Tuning a nanobody against kinesin light chain

The target, a kinesin light chain sequence from Bdelloidea: MSGEDKDEAEGVVCRSIINYEKALTVQKEQLPSDHPDIARTLFNMGHCYVALTNYDQGLKLMTEALEICRKSLPSNHSDLALTYSSLGSLYVILKQNELALEYFVKASEIHYAAGKPDKRDLWITETSIRRTFS

The starting nanobody: EVQLLESGGGLVQPGGSLRLSCAASGRTGLTPFLAWFRQAPGKERELVSEIDVDDSTDYADSVKGRFTISRDNSKNTLYLQMNSLKPEDTAVYYCNAAVYEDFRIKDYWGQGTLVTVSS

Modelled complex:
């Protein structure tokens, strides 16, 4: 991808953040503060900031999404597992492999407790654990 | 969303080499894995090689030592260098991105590029 293609991709991400901020404003006016739709918006916004290499803001938003998911979802819910594995991947980027491993292990435990985990999600989590050890 | 476009396939004799490229556009969020898959006629799609967010790599046993996955983040491009090609490597090769999105892992796929290895 050329420098022009990178600039276009960043423009798309910036527009997505603006739309998520608008959605979040409406959600906070109309929904309880621990509603899972708010967590979904925060999760997606956090990933947009990671795409812009704003890791601090990405981490902040994704951690807020995790806290909402912990309050509003069963402890074995697949969304909670995906939030943990997503944060694990961010900690790998940040070179914090011990934290990354802790988060991937939590995601794996939730998947096994769920009884019928998505095979692709589980495979990615288990592979991430193996690679983070190595 | 993410769009993936493969290139570099073609016809080559056994022992030859090809380099596949996959250009990514519309990138959002974390991509825990980028990968190459292949599908031979009448067979299921199979993993060939993968690369993690920290550039750690892995390979199917059948291609170890012959294929090399790499990426150039400044160009949002994934590569597969294929050396010492065999007729058994004949397949459509697909670029894959696994992306965290909406509390799930979404797989994005390219359209594929045909590699034919024949005498």
């Amino acid at each position: 991808m050329s420098g022009e293609d990178k600039d276009e991709a960043e423009g798309v991400v910036c527009r997505s953040i603006i739309n998520y901020e608008k959605a979040l404003t409406v959600q906070k006016e109309q929904l309880p503060s621990d509603h899972p739709d708010i967590a979904r918006t925060l999760f997606n916004m956090g990933h947009c900031y990671v795409a812009l290499t704003n890791y601090d803001q990405g981490l902040k938003l994704m951690t807020e999404a995790l806290e909402i998911c912990r309050k509003s979802l069963p402890s074995n819910h697949s969304d909670l597992a995906l939030t943990y594995s997503s944060l694990g991947s961010l900690y790998v980027i940040l070179k914090q492999n011990e934290l990354a491993l802790e988060y991937f292990v939590k995601a794996s435990e939730i998947h096994y407790a769920a009884g019928k985990p998505d095979k692709r999600d589980l495979w990615i989590t288990e592979t991430s654990i193996r690679r983070t050890f190595s | 969303e993410v769009q993936l476009l493969e290139s570099g396939g073609g016809l080559v004799q056994p022992g030859g080499s090809l380099r596949l490229s996959c250009a990514a556009s519309g990138r959002t969020g974390l991509t825990p894995f980028l990968a190459w898959f292949r599908q031979a006629p009448g067979k299921e799609r199979e993993l060939v090689s993968e690369i993690d967010v920290d550039d750690s790599t892995d390979y199917a046993d059948s291609v170890k030592g012959r294929f090399t996955i790499s990426r150039d983040n400044s160009k949002n491009t994934l590569y597969l260098q294929m050396n010492s090609l065999k007729p058994e490597d004949t397949a459509v090769y697909y670029c894959n991105a696994a992306v965290y999105e909406d509390f799930r892992i979404k797989d994005y796929w390219g359209q594929g590029t045909l590699v034919t290895v024949s005498s």

The site is mostly helical. The nanobody's CDR3 reaches target F43, H47 and L82, CDR1 touches H47 and the hydrophobic pair W123 and I124, and CDR2 meets V92 and R131. Numbering is sequential along each chain and follows no antibody scheme. All structures and binding outcomes here are computed, and none has been tested experimentally.

Round 1 tries L30K in CDR1, where the leucine lies against target H47, V50, S86, S89 and L90. The mutant is predicted to bind worse. Lysine touches only target I93, probably because its charge is poorly suited to this partly hydrophobic spot.

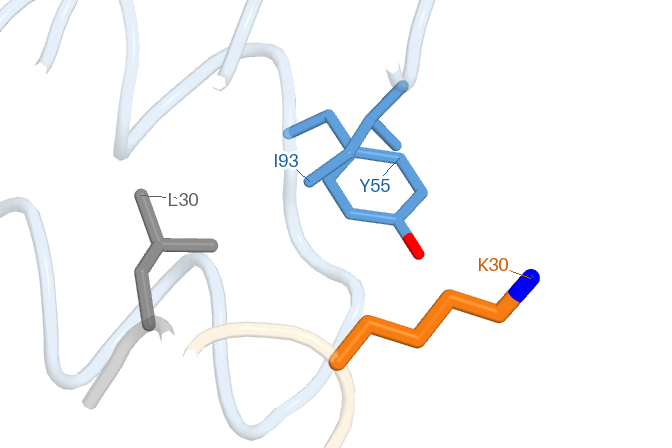
L30K near target Y55 and I93, with the old binder laid onto the new pose, the old side chain gray, the new one orange and target residues blue. Here and below, any dashes link polar atoms that lie close in one sampled model; some don't hold up in repeat predictions, and the text doesn't count them.

Round 2 makes G29L/Y100S. The glycine grazes the target, while the CDR3 tyrosine rests against target H47, L82 and S86 and hydrogen bonds to S85 and S89. A far weaker binder is expected. No reliable pose emerges, so contacts cannot explain the loss.

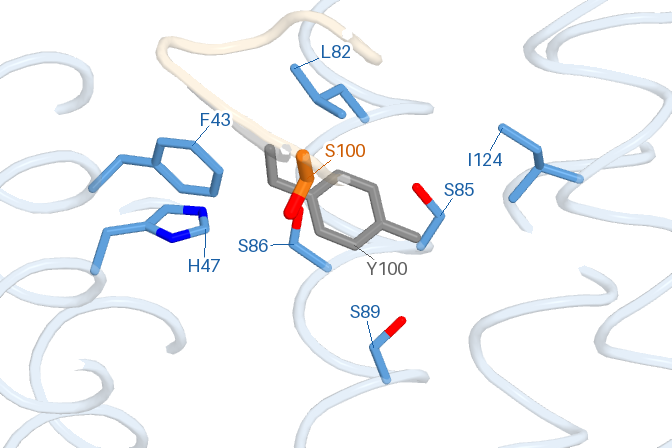
Y100S with target H47, L82, S85 and S89.

Round 3 brings D52W to CDR2, replacing an aspartate that forms a salt bridge with target R131. This design is predicted to bind far better and becomes the best design so far. Tryptophan still touches target R131, adds V92, F104 and T132, and hydrogen bonds to S128. Its broad ring likely covers surface that the short aspartate leaves exposed.

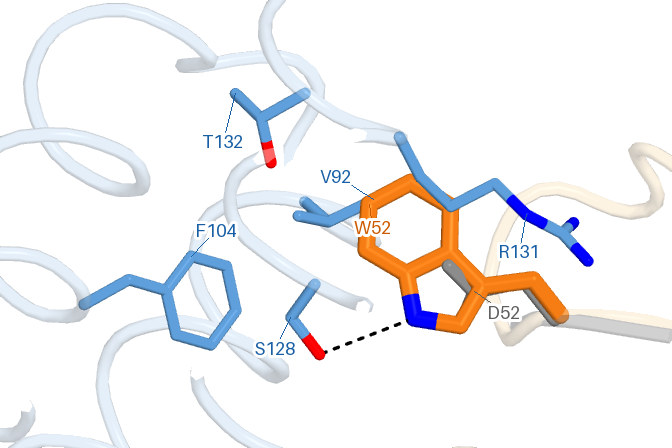
D52W among target V92, F104, S128, R131 and T132.

Round 4 adds Y100N/I105R. The tyrosine now also touches target F43, and the isoleucine, further along CDR3, contacts target L82, R120 and I124. Predicted binding is far worse. Asparagine hydrogen bonds to target H47 and S86 but lacks the ring's packing. Arginine pairs with target D118 and D121 yet sits near the positive R120. Lost packing and repulsion may both contribute.

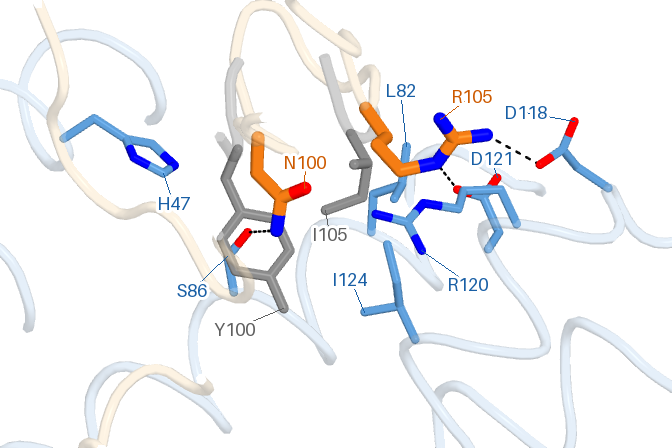
Y100N/I105R with target H47, S86, D118, R120 and D121.

Round 5 tests F33M/Y100L, changing that same tyrosine and the CDR1 phenylalanine that covers target W123, I124 and T127. The result is expected to be a much weaker binder. Methionine retains only target W123, leucine reaches just H47 and S86, and binder W52 leaves target V92 and F104. Removing two rings seems to unsettle neighboring contacts too.

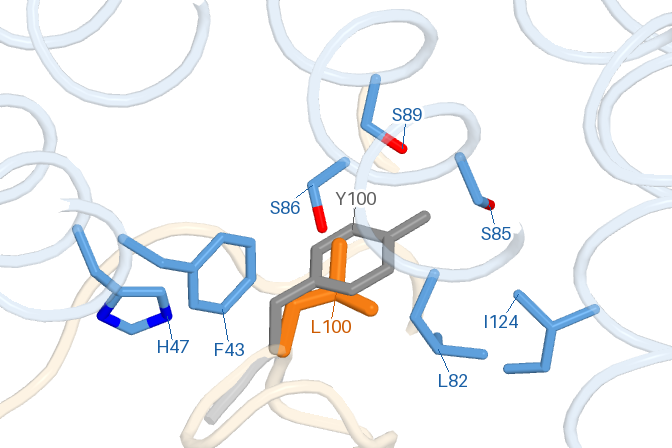
Y100L beside target F43, H47 and S86.

In round 6, L30Y/D58P replaces the leucine near target L90 and a CDR2 aspartate at the fringe of target R131. The pair is predicted to bind far worse. Proline contacts R131, while tyrosine keeps target H47 and V50 but trades S86, S89 and L90 for I93. The ring may be too bulky, or proline may strain its loop.

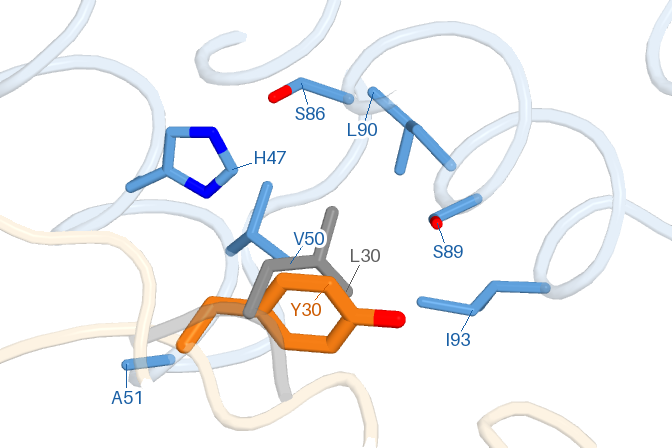
L30Y with target H47, V50, L90 and I93.

Round 7 makes T57S/Y100Q. The threonine only brushes target R131, whereas the tyrosine spans target F43, H47 and the nearby serines. A weaker binder is expected. Serine changes little, and glutamine touches target H47, L82 and S86 but misses F43, S85 and S89. A flexible amide is probably an incomplete substitute for a flat ring.

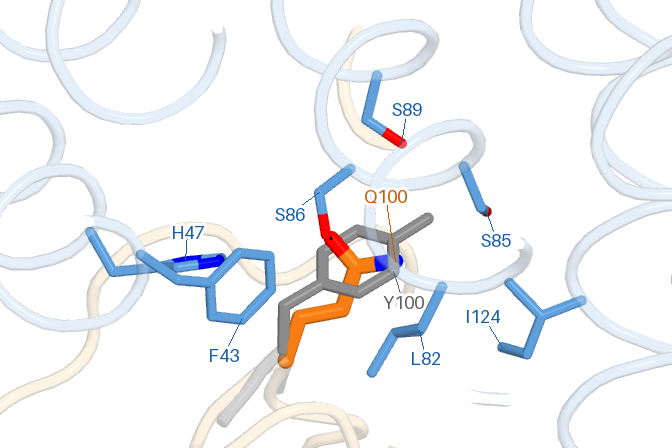
Y100Q with target F43, H47, L82 and S86.

Round 8 tries W52F/F103L. The tryptophan sits by target V92 and R131, and the CDR3 phenylalanine meets target A39, R40, F43, C69 and D79. This version is predicted to bind better, and both mutations carry forward. Binder F52 holds target V92, S128 and R131, while L103 keeps all its predecessor's partners except A39. Smaller hydrophobic groups may fit more comfortably, though the contacts don't explain the gain or single out either mutation.

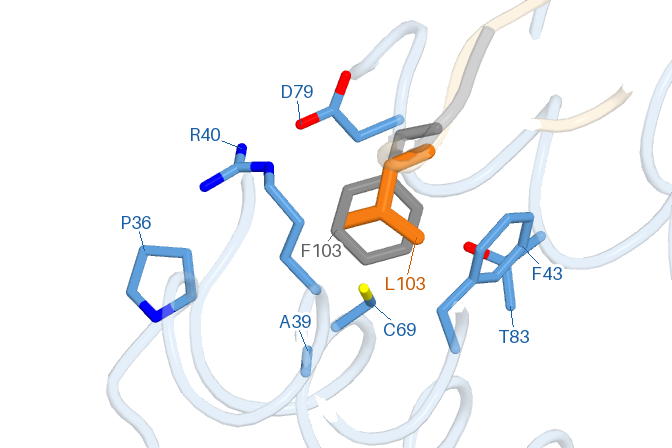
F103L near target A39, R40, F43, C69 and D79.

Round 9 tests F33S alone, taking the ring off target W123, I124 and T127. It is expected to be a weaker binder. Serine hardly reaches the target, and binder F52 slips away from target V92 and S128. This suggests that F33 both supplies packing and helps position CDR2.

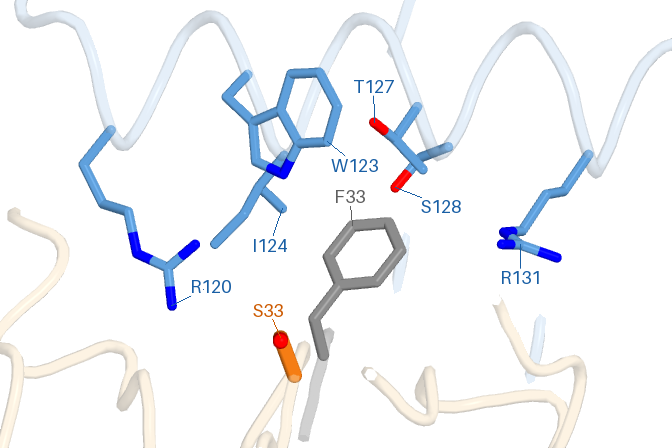
F33S facing target R120, W123, I124 and T127.

Round 10 introduces T28D/S56E. The CDR1 threonine skims target A51, and the CDR2 serine hydrogen bonds to target R131 through backbone and side chain. Binding is predicted to be much worse. Both new acids make only glancing contact, and the serine's bonds vanish. That loss may matter, even though binder D58 gains a salt bridge to R131.

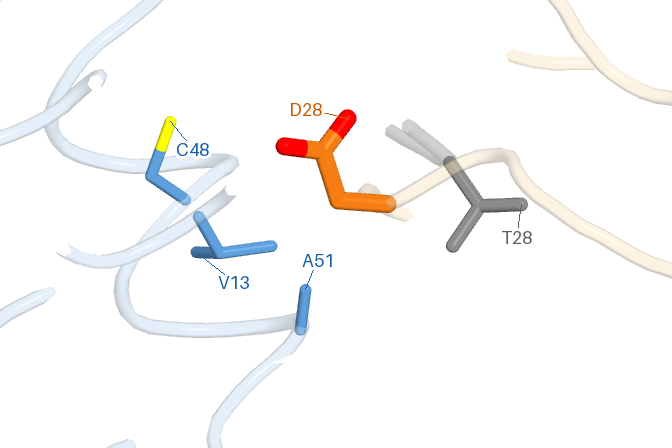
T28D near target V13, C48 and A51.

Round 11 makes F33Q/D54W, replacing the ring on target W123 and a CDR2 aspartate against target V92. The design is expected to be a far weaker binder. Glutamine hydrogen bonds to target R120, and tryptophan lands on target T127, S128 and R131. Binder F52 again loses V92 and S128, perhaps crowded out or missing the support of F33.

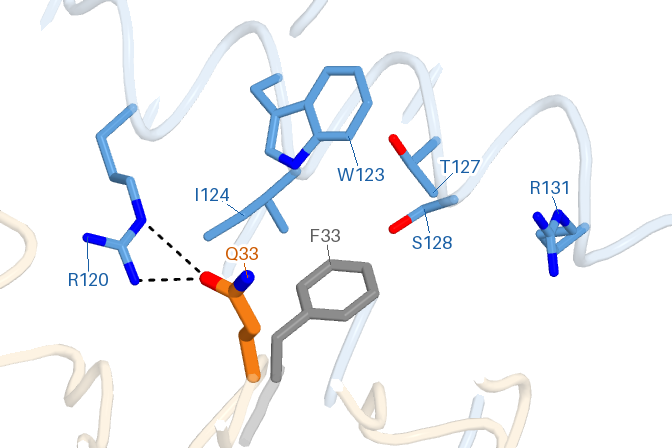
F33Q with target R120, W123, I124 and T127.

In round 12, F52Q/R104D changes the ring against target V92, S128 and R131, plus an arginine in faint contact with target L82. It is predicted to bind far worse. Glutamine keeps only R131, and the new aspartate lies near target D118. Reduced packing and neighboring negative charges are both plausible causes.

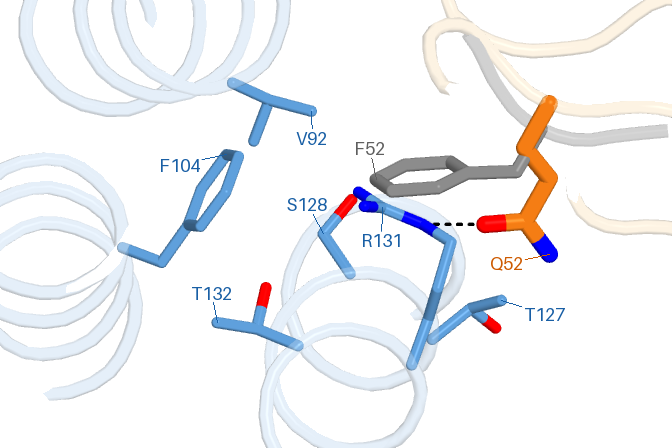
F52Q beside target V92, S128 and R131.

Round 13 tries P32S/S56E, altering the CDR1 proline on target I124 and the serine bonded to target R131. A much weaker binder is predicted. The new serine has no stable contact, and glutamate touches R131 without hydrogen bonding. The pose shifts, bringing the framework to target S2 and E4 while binder L30 loses target H47, S89 and L90, apparently a poor exchange.

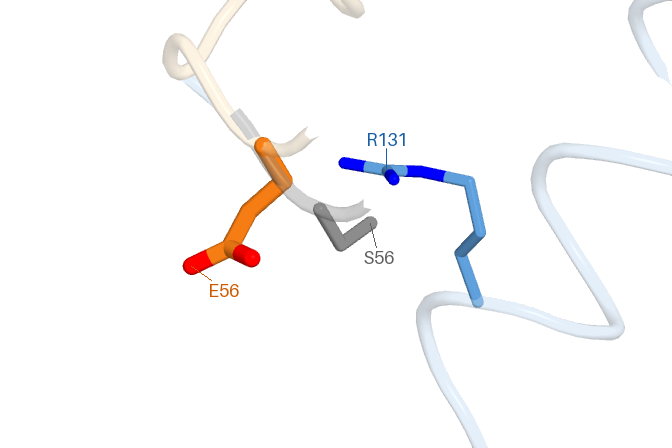
S56E next to target R131.

Round 14 makes E50D/N96D. The glutamate forms a salt bridge with target R131, and the asparagine hydrogen bonds to target R120. The outcome is expected to be a stronger binder, and it becomes the best design so far. Binder D50 keeps its salt bridge, D96 forms one with R120, and the framework picks up target S2 and E4. Better charge pairing is a likely reason, though neither mutation is tested alone.

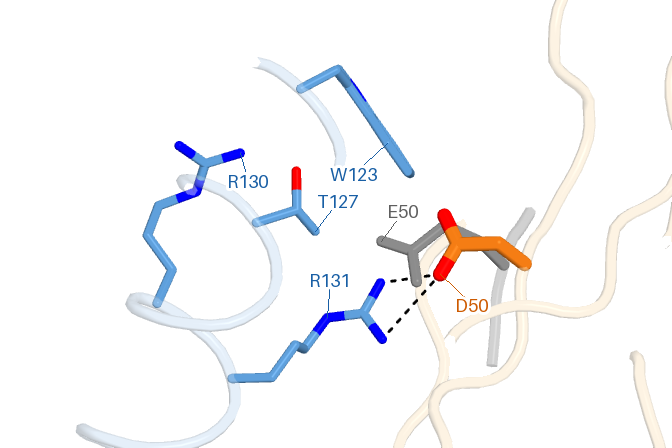
E50D with target W123, T127, R130 and R131.

Round 15 tests G26Y/I105M. The CDR1 glycine's backbone hydrogen bonds to target E4, and the isoleucine bridges target L82 and I124. The mutant is predicted to bind worse. Tyrosine finds target V12, but the framework contacts just gained disappear, and methionine keeps only I124. Either loss could account for the decline.

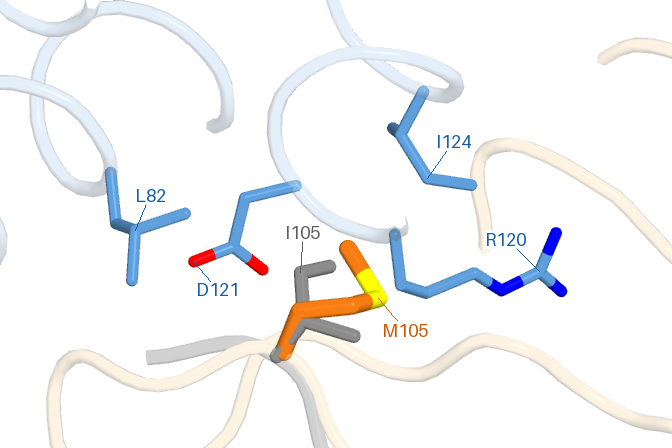
I105M near target L82, R120, D121 and I124.

Round 16 tries Y100F/R104S. The tyrosine lies against target F43, H47, S85 and S86 and hydrogen bonds to S85 and S89, while the arginine grazes target D79 and L82. Predicted binding is about the same, and the mutations are not kept. Phenylalanine preserves the packing without the hydrogen bonds, and serine stays peripheral. The ring therefore seems to matter more than its hydroxyl.

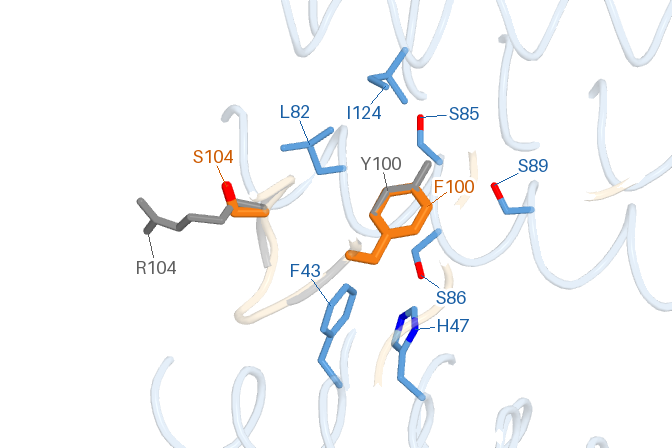
Y100F/R104S with target F43, H47, S85, S86 and S89.

The best design overall comes from round 14. It carries E50D/D52F/N96D/F103L and is predicted to bind far better than the starting nanobody.

Its sequence: EVQLLESGGGLVQPGGSLRLSCAASGRTGLTPFLAWFRQAPGKERELVSDIFVDDSTDYADSVKGRFTISRDNSKNTLYLQMNSLKPEDTAVYYCDAAVYEDLRIKDYWGQGTLVTVSS

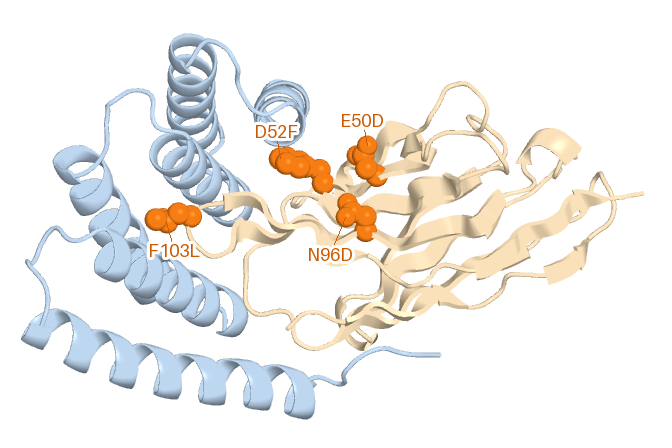
The final complex, with the target pale blue, the binder pale orange and side chains that differ from the start as orange spheres.

For this target, the predictions favor aromatic rings at binder positions 33, 52 and 100. F33 covers target W123 and I124, tryptophan or phenylalanine at 52 spans target V92 to R131, and tyrosine, or apparently phenylalanine, at 100 meets target F43 and H47. Around them, the favored design uses medium-sized hydrophobic side chains at L30, L103 and I105. Binder aspartates at 50, 96 and 107 pair with target R131 and R120, and a small serine at 56 hydrogen bonds to R131.

The predictions argue against lysine at binder position 30 and serine at 33. With less certainty, since these mutations come in pairs, they also disfavor nonaromatic residues at 100, glutamine at 52, glutamate at 56 and like charges beside target D118 or R120. In these models, new polar contacts generally fail to make up for lost packing.